Side-chain swaps in a nanobody directed at alkylmercury lyase

A glycine set within a helix was the most distinctive residue of the site on the target, alkylmercury lyase from Frankiaceae. From that helix, the site continued through a short loop into a strand. All structures and binding effects described here were computed predictions, not measurements.

Target sequence: MRLTILHVPGCPHVTTLQERLGRLVGAGDVVTVRVVDSEDLAAEVGMSGSPTLLVDGVDPFAGPGRSASLSCRLYRDETGRLVGIPSPAQLRAALDLPAGPQRPPAVGDQDPA

Starting nanobody: QVQLQESGGGLEQPGGSLRLSCATSGVTGIINNIGWYRQAPGKQRELVATFLPGGARIYADFVEGRFTISRDNAKNTVYLQMNGLRPEDTAVYYCHAKIYYPRLGRSYDYWGQGTQVTVSS

Predicted starting complex, target first:
């Protein structure tokens, strides 16, 4: 997959979004992080508030009324609350990955010993 | 303890190439991220490229395919191959690692001393 994170300068959510994606993506995936600091650029690249995630060029959280914006983007989580970043479950679904609770990754051991 | 030692910086012409190396030692935790940041005078430190925990590569968009991050786990070394250098790439380049310690339930960020890259205008 090719993922793109679009964000405004100083967006406080980018690090957390990267960490959540890092648990879902693997060596065959490439992530590009792009700073968007003008309305014209936001319209050109499809940033609908900061942060926006594109999966193979498509915003998986796009909905009716979506427009380019430099403002903070709000996502609705599983409980209906507005949050600044999609939940891990929402990201897993957006990447077309298996849902639900999971055991530790297939590598088998998370202990540093 | 954890040490990150950069090398490979220097002076280059526009369009030129450099290869940065970061040798790691003293790591007893799990490396979640390892890669490169840069800081130009008067600017904040910014991501250039890093590995994510699953092995995915992350790049800043200004890289535009010109830089490639790679690693050699047998040598505990991470590389940044920098091609097509531009004057705006002039900065101190820092190796960065985020290391998770399961027994502490915490991650810590580690930084190298930095290596200067200068691209003449």
């Amino acid at each position: 997959m090719r993922l793109t994170i679009l964000h405004v300068p100083g967006c406080p959510h980018v690090t957390t979004l990267q960490e959540r994606l890092g648990r879902l993506v693997g060596a065959g995936d490439v992530v590009t992080v792009r700073v968007v600091d003008s309305e014209d650029l936001a319209a050109e690249v499809g940033m609908s508030g900061s942060p926006t995630l594109l999966v193979d060029g498509v915003d998986p959280f796009a909905g009716p009324g979506r427009s380019a914006s430099l403002s903070c983007r709000l996502y609705r989580d599983e409980t209906g609350r507005l949050v600044g970043i999609p939940s891990p479950a929402q990201l897993r679904a957006a990447l077309d990955l298996p849902a639900g609770p999971q055991r530790p990754p297939a590598v088998g051991d998370q202990d540093p010993a | 303890q954890v040490q990150l030692q950069e090398s490979g910086g220097g002076l280059e012409q526009p369009g030129g190439s450099l290869r940065l190396s970061c040798a790691t030692s003293g790591v007893t935790g799990i490396i979640n991220n390892i890669g490169w940041y840069r800081q130009a005078p008067g600017k904040q430190r910014e991501l250039v490229a890093t590995f994510l925990p699953g092995g995915a590569r992350i790049y800043a968009d200004f890289v535009e395919g010109r830089f490639t991050i790679s690693r050699d786990n047998a040598k505990n070394t991470v590389y940044l191959q920098m091609n097509g250098l531009r004057p705006e790439d002039t900065a101190v380049y820092y190796c960065h690692a985020k290391i998770y310690y399961p027994r502490l339930g915490r991650s810590y960020d580690y930084w190298g001393q930095g290596t200067q890259v200068t691209v003449s205008s």

Residues were numbered sequentially along each chain, not by an antibody scheme. Initially, the binder's CDR2 lay over target G22 and the loop, while binder R57, Y59 and D61 formed backbone hydrogen bonds with target D29, V31 and V33. Each step altered the best design so far, called the template.

Step 1. R57Q replaced a CDR2 arginine whose backbone was hydrogen-bonded to target D29 and V31. According to the prediction, the swap made the binder worse at holding the target, and it was dropped. Glutamine kept both bonds, so the contacts did not explain the decline.

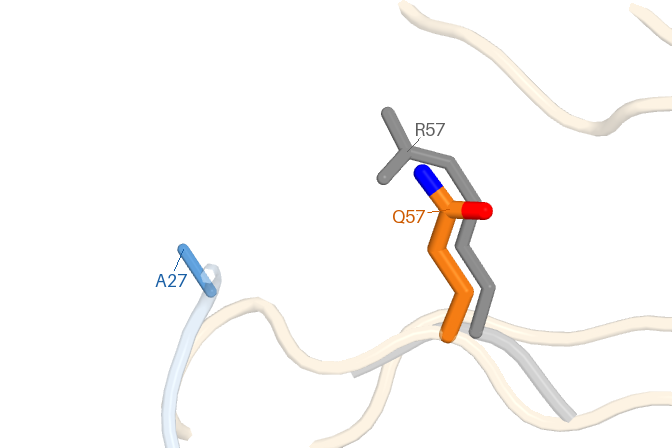
R57Q near target A27, with the old side chain in gray, the new one in orange and the target in blue. Dashes in these pictures mark polar contacts in a single prediction; the text follows the consensus of the predictions, so the two can differ.

Step 2. N33F changed a CDR1 asparagine that had no steady target contact. Modelled binding moved upward, and the variant became the template. The ring packed against target T15, Q18 and E19, probably helping by covering more of the helix. As the pose shifted, binder L52 reached target Q18 and binder K98 reached target T15, while binder P53, G54 and A56 lost contacts with target G22, A27 and V25, respectively.

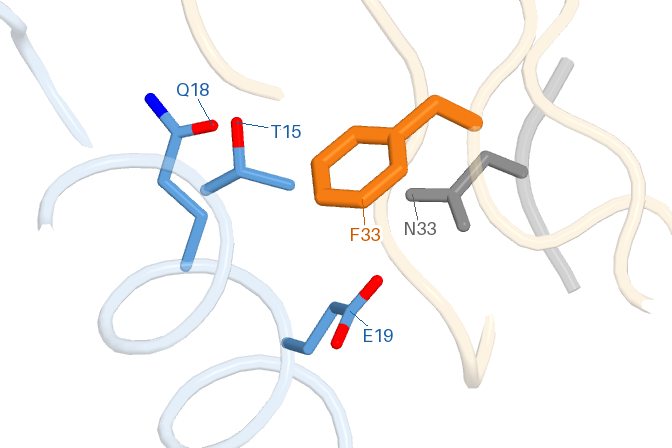
N33F with target T15, Q18 and E19.

Step 3. P53N+R57F+K98R altered a proline resting on target E19, the arginine paired with the target strand, and a CDR3 lysine against target T15. On the computed evidence, the mutant looked like a major setback and was discarded. No reliable complex emerged, and no single swap could be blamed.

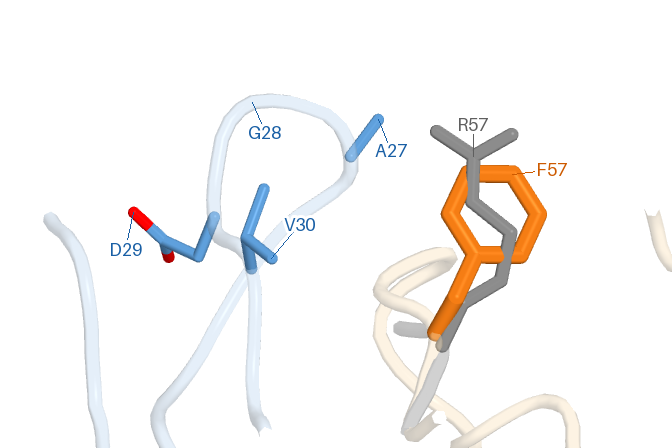
R57F with target A27, G28, D29 and V30.

Step 4. F33M exchanged the ring lying on target T15, Q18 and E19 for a flexible chain. Following this swap, the binder was expected to bind less tightly, so F33 stayed. Methionine retained Q18 and E19 but not T15, suggesting that it covered the helix less fully.

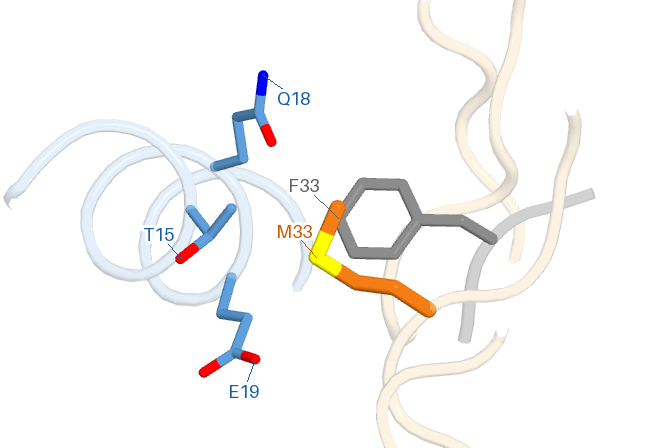
F33M with target T15, Q18 and E19.

Step 5. R57Q was tried on the F33 template, where the arginine again bonded through its backbone to target D29 and V31. The variant looked like a worse binder in the model and was set aside. This time glutamine lost both bonds and only grazed V31, hinting that the side chain helped to stabilize the pairing.

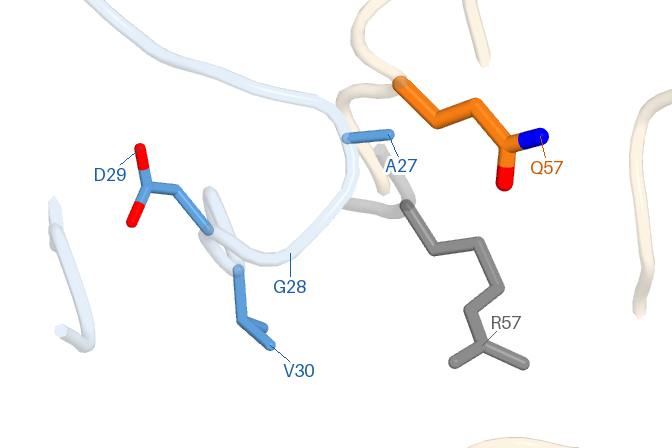
R57Q with target A27, G28, D29 and V30.

Step 6. L52K put a charge in place of the leucine packed against target Q18 and G22. The prediction made this binder far worse at holding the target, and L52 was retained. The complex could not be placed with confidence. A helical glycine leaves a shallow hollow that suits a nonpolar group, and burying lysine there was probably costly.

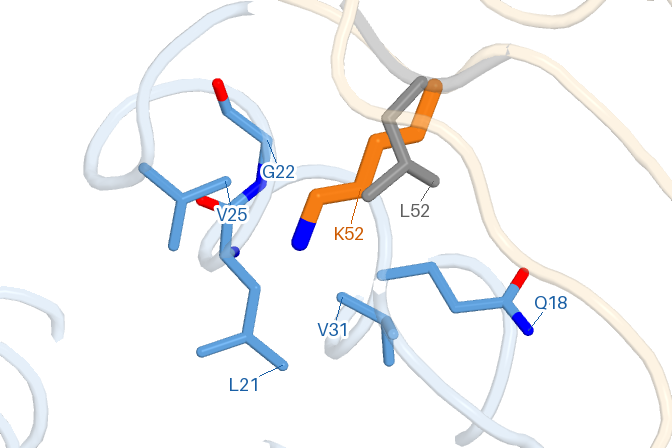
L52K laid onto the template's pose, with target Q18, L21, G22, V25 and V31.

Step 7. G55D added an acidic side chain to a glycine that only brushed target A27. Per the model, binding moved sharply downward, leaving the template unchanged. Aspartate found no steady partner, binder R57 lost both backbone bonds, and binder Y59 left target V30. The CDR2 turn may have needed a backbone shape most accessible to glycine.

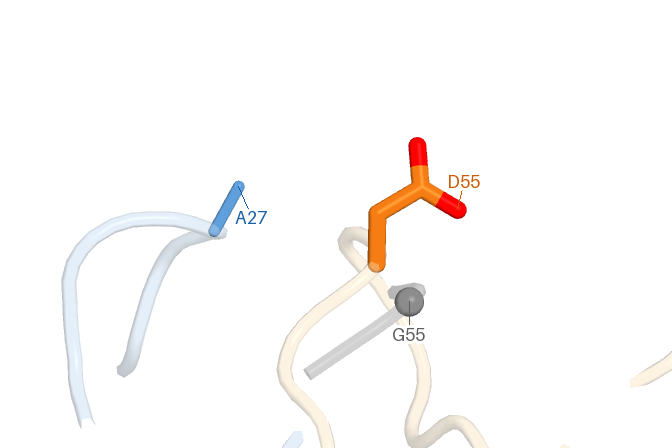
G55D with target A27.

Step 8. R57A cut back the arginine bonded to target D29 and V31 to a methyl group. The mutant appeared to be a severe computed setback and was rejected. It yielded no dependable pose. Alanine's weak preference for strands, or the loss of positive charge near D29, might have contributed.

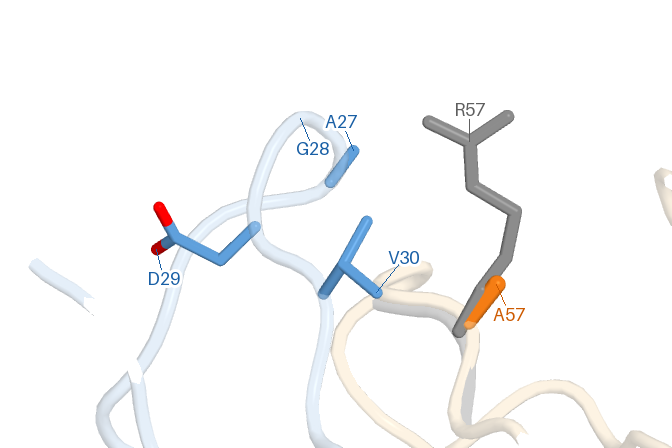
R57A laid onto the template's pose, with target A27, G28, D29 and V30.

Step 9. A56V enlarged a CDR2 alanine that sat against target D29. After the swap, the binder was predicted to bind much less tightly, and alanine was kept. No convincing pose was found, plausibly because a branched side chain could not fit so close to the target loop.

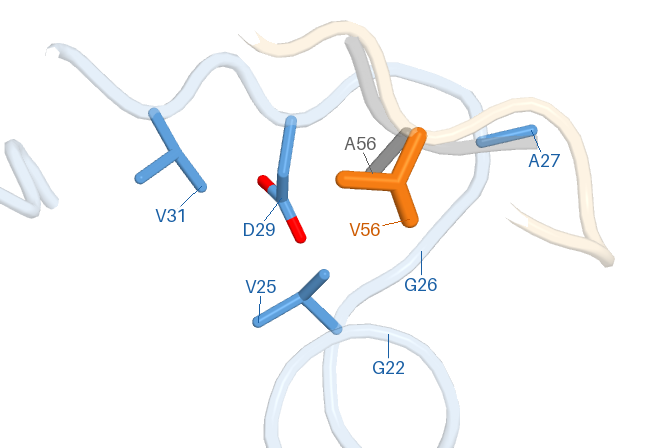
A56V laid onto the template's pose, with target G22, V25, G26, A27, D29 and V31.

Step 10. A56I placed a longer branched residue at the same contact with target D29. This variant looked like a far poorer binder in the prediction and was not pursued. It too lacked a credible pose, consistent with a size limit.

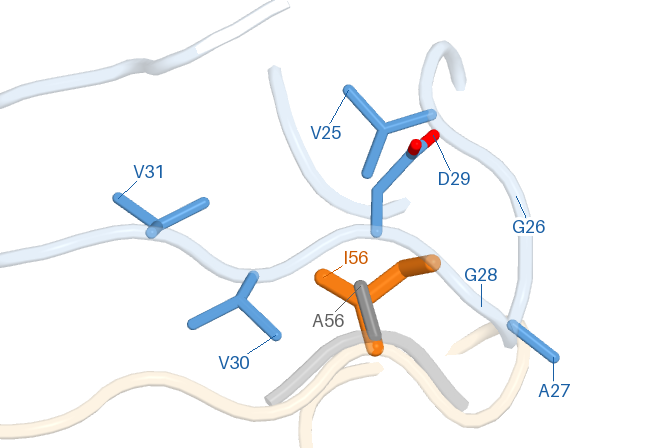
A56I laid onto the template's pose, with target V25 through V31.

Step 11. L52I+P53A+G55D changed the leucine on target Q18 and G22, the proline on target E19, and the glycine near target A27. The calculation made the binder much worse at holding the target, and none of the swaps was kept. In a shifted pose, I52 retained only G22, A53 skimmed G22 and D55 skimmed A27. Binder R57 and Y59 lost target D29 and V30, respectively. G55D had caused those losses alone, but the other swaps could not be cleared.

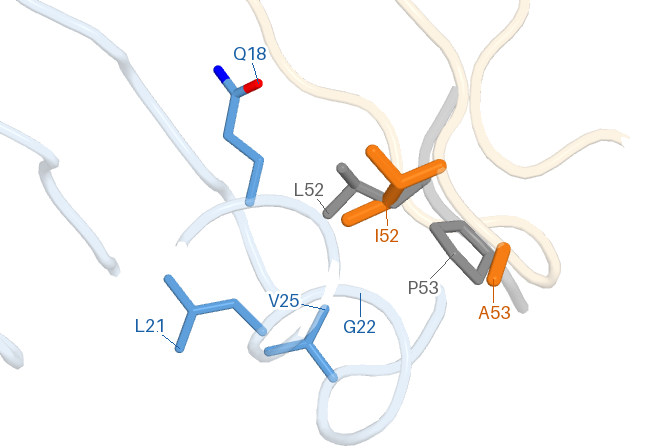
L52I+P53A, with the old binder laid onto the new pose, beside target Q18, L21, G22 and V25.

Step 12. P53L replaced the proline lying against target E19. Predicted binding rose, and the variant became the template. Leucine itself touched target G22 and R23 only lightly, but binder G54 gained a backbone hydrogen bond to G22, and binder A56 regained target V25. Removing proline's constraint perhaps let the turn settle against the helix.

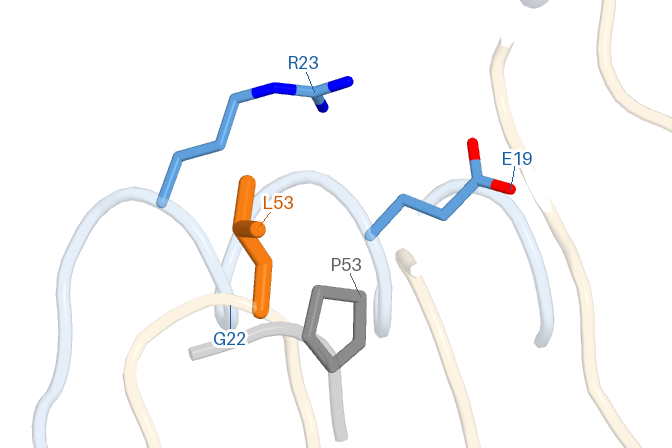
P53L with target E19, G22 and R23.

Step 13. I58D+G105S+Y108F altered an isoleucine packed on target Q18, V31 and V33, along with two CDR3 residues lacking steady contacts. As modelled, the mutant represented a large loss and was abandoned. No trustworthy pose remained. A carboxylate against two valines was the likeliest cause, although it was not tested alone.

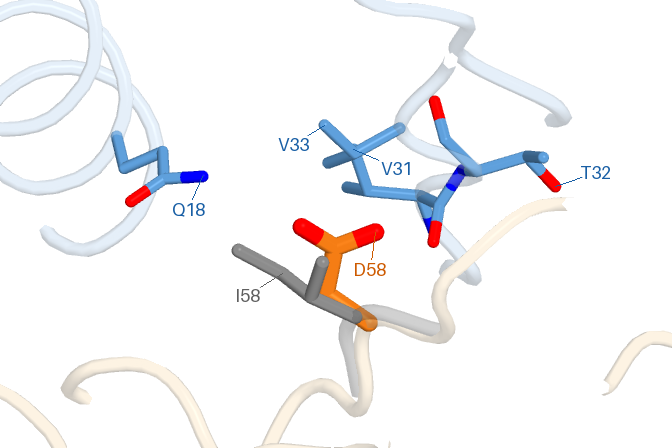
I58D laid onto the template's pose, with target Q18, V31, T32 and V33.

Step 14. A56I+G105L+Y108V changed the alanine now nestled against target V25, G26 and D29, plus the same two noncontacting CDR3 residues. Following these swaps, the binder was expected to bind far less tightly, so the template stood. The pose was unresolved, as with A56I alone, leaving the CDR3 effects unknown.

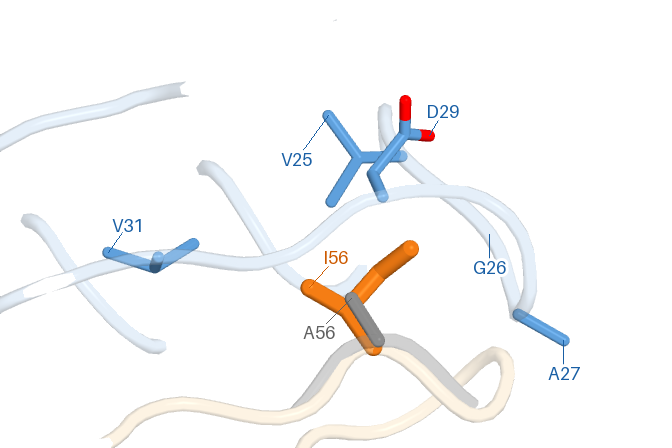
A56I laid onto the template's pose, with target V25, G26, A27, D29 and V31.

Step 15. G55W introduced the largest side chain at the glycine skirting target G26 and A27. The variant looked like a much weaker binder by computation and was discarded. It had no well-defined pose. Since aspartate had also fared badly, the turn's geometry seemed a better explanation than charge alone.

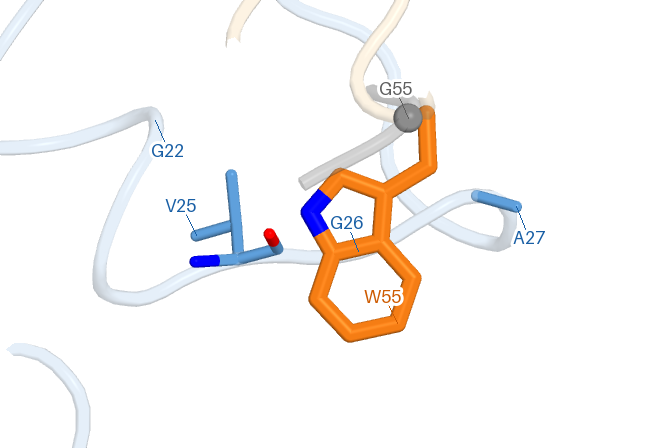
G55W laid onto the template's pose, with target G22, V25, G26 and A27.

Step 16. F33Q+G54N+I58L changed the ring on target T15, Q18 and E19, the glycine bonded to target G22, and the isoleucine on target Q18, V31 and V33. According to the prediction, the binder became better at holding the target, and all three swaps were kept. N54 made backbone bonds with G22 and A27, while its side chain bonded to the backbone of G22 and R23. L58 preserved the isoleucine's contacts. Q33 only grazed Q18, and binder L52 and K98 lost target Q18 and T15, respectively. Asparagine may have capped the end of the helix, offsetting the lost packing, but no swap was isolated.

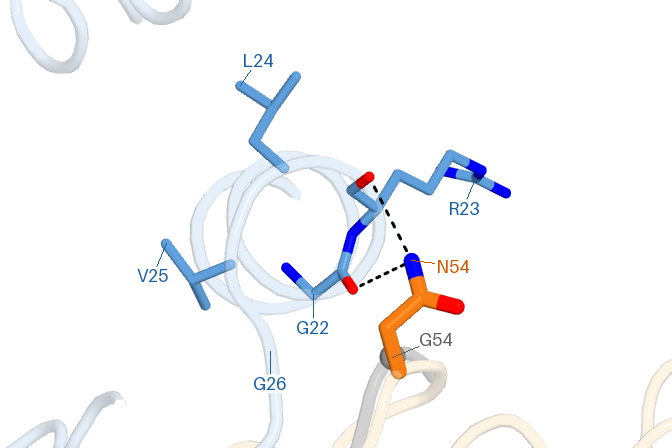
G54N with target G22, R23, L24, V25 and G26.

This last template was the best design overall, differing from the start by N33Q+P53L+G54N+I58L. Its predicted binding was far better, and its interface was modelled with confidence.

Final nanobody: QVQLQESGGGLEQPGGSLRLSCATSGVTGIINQIGWYRQAPGKQRELVATFLLNGARLYADFVEGRFTISRDNAKNTVYLQMNGLRPEDTAVYYCHAKIYYPRLGRSYDYWGQGTQVTVSS

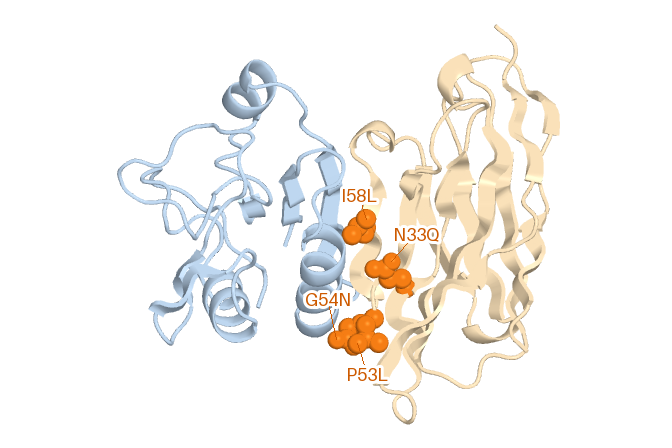
The final complex, with the target in pale blue, the binder in pale orange and side chains differing from the start as orange spheres.

Overall, the predictions favored an interface carried by CDR2 and the adjoining framework. Along the target strand, they favored backbone pairing through binder R57, Y59 and D61, with arginine preferred at 57 and a branched nonpolar residue at 58 over target V31 and V33. Binder Y59 on target V30 and the salt bridge from binder D61 to target R34 were present in the final design but were never varied.

At the target helix, they favored leucine at binder 52 over target G22 and leucine at 53 beside target R23. Asparagine at 54 offered hydrogen bonds to the helix backbone, though it was supported only in combination. Phenylalanine at 33 outperformed asparagine and methionine, yet was dispensable in the final context. Beside the target loop, the predictions favored glycine at binder 55 and alanine at 56. The changes to avoid were a side chain at 55, branched bulk at 56, replacement of R57, and charge at 52 or, less certainly, at 58.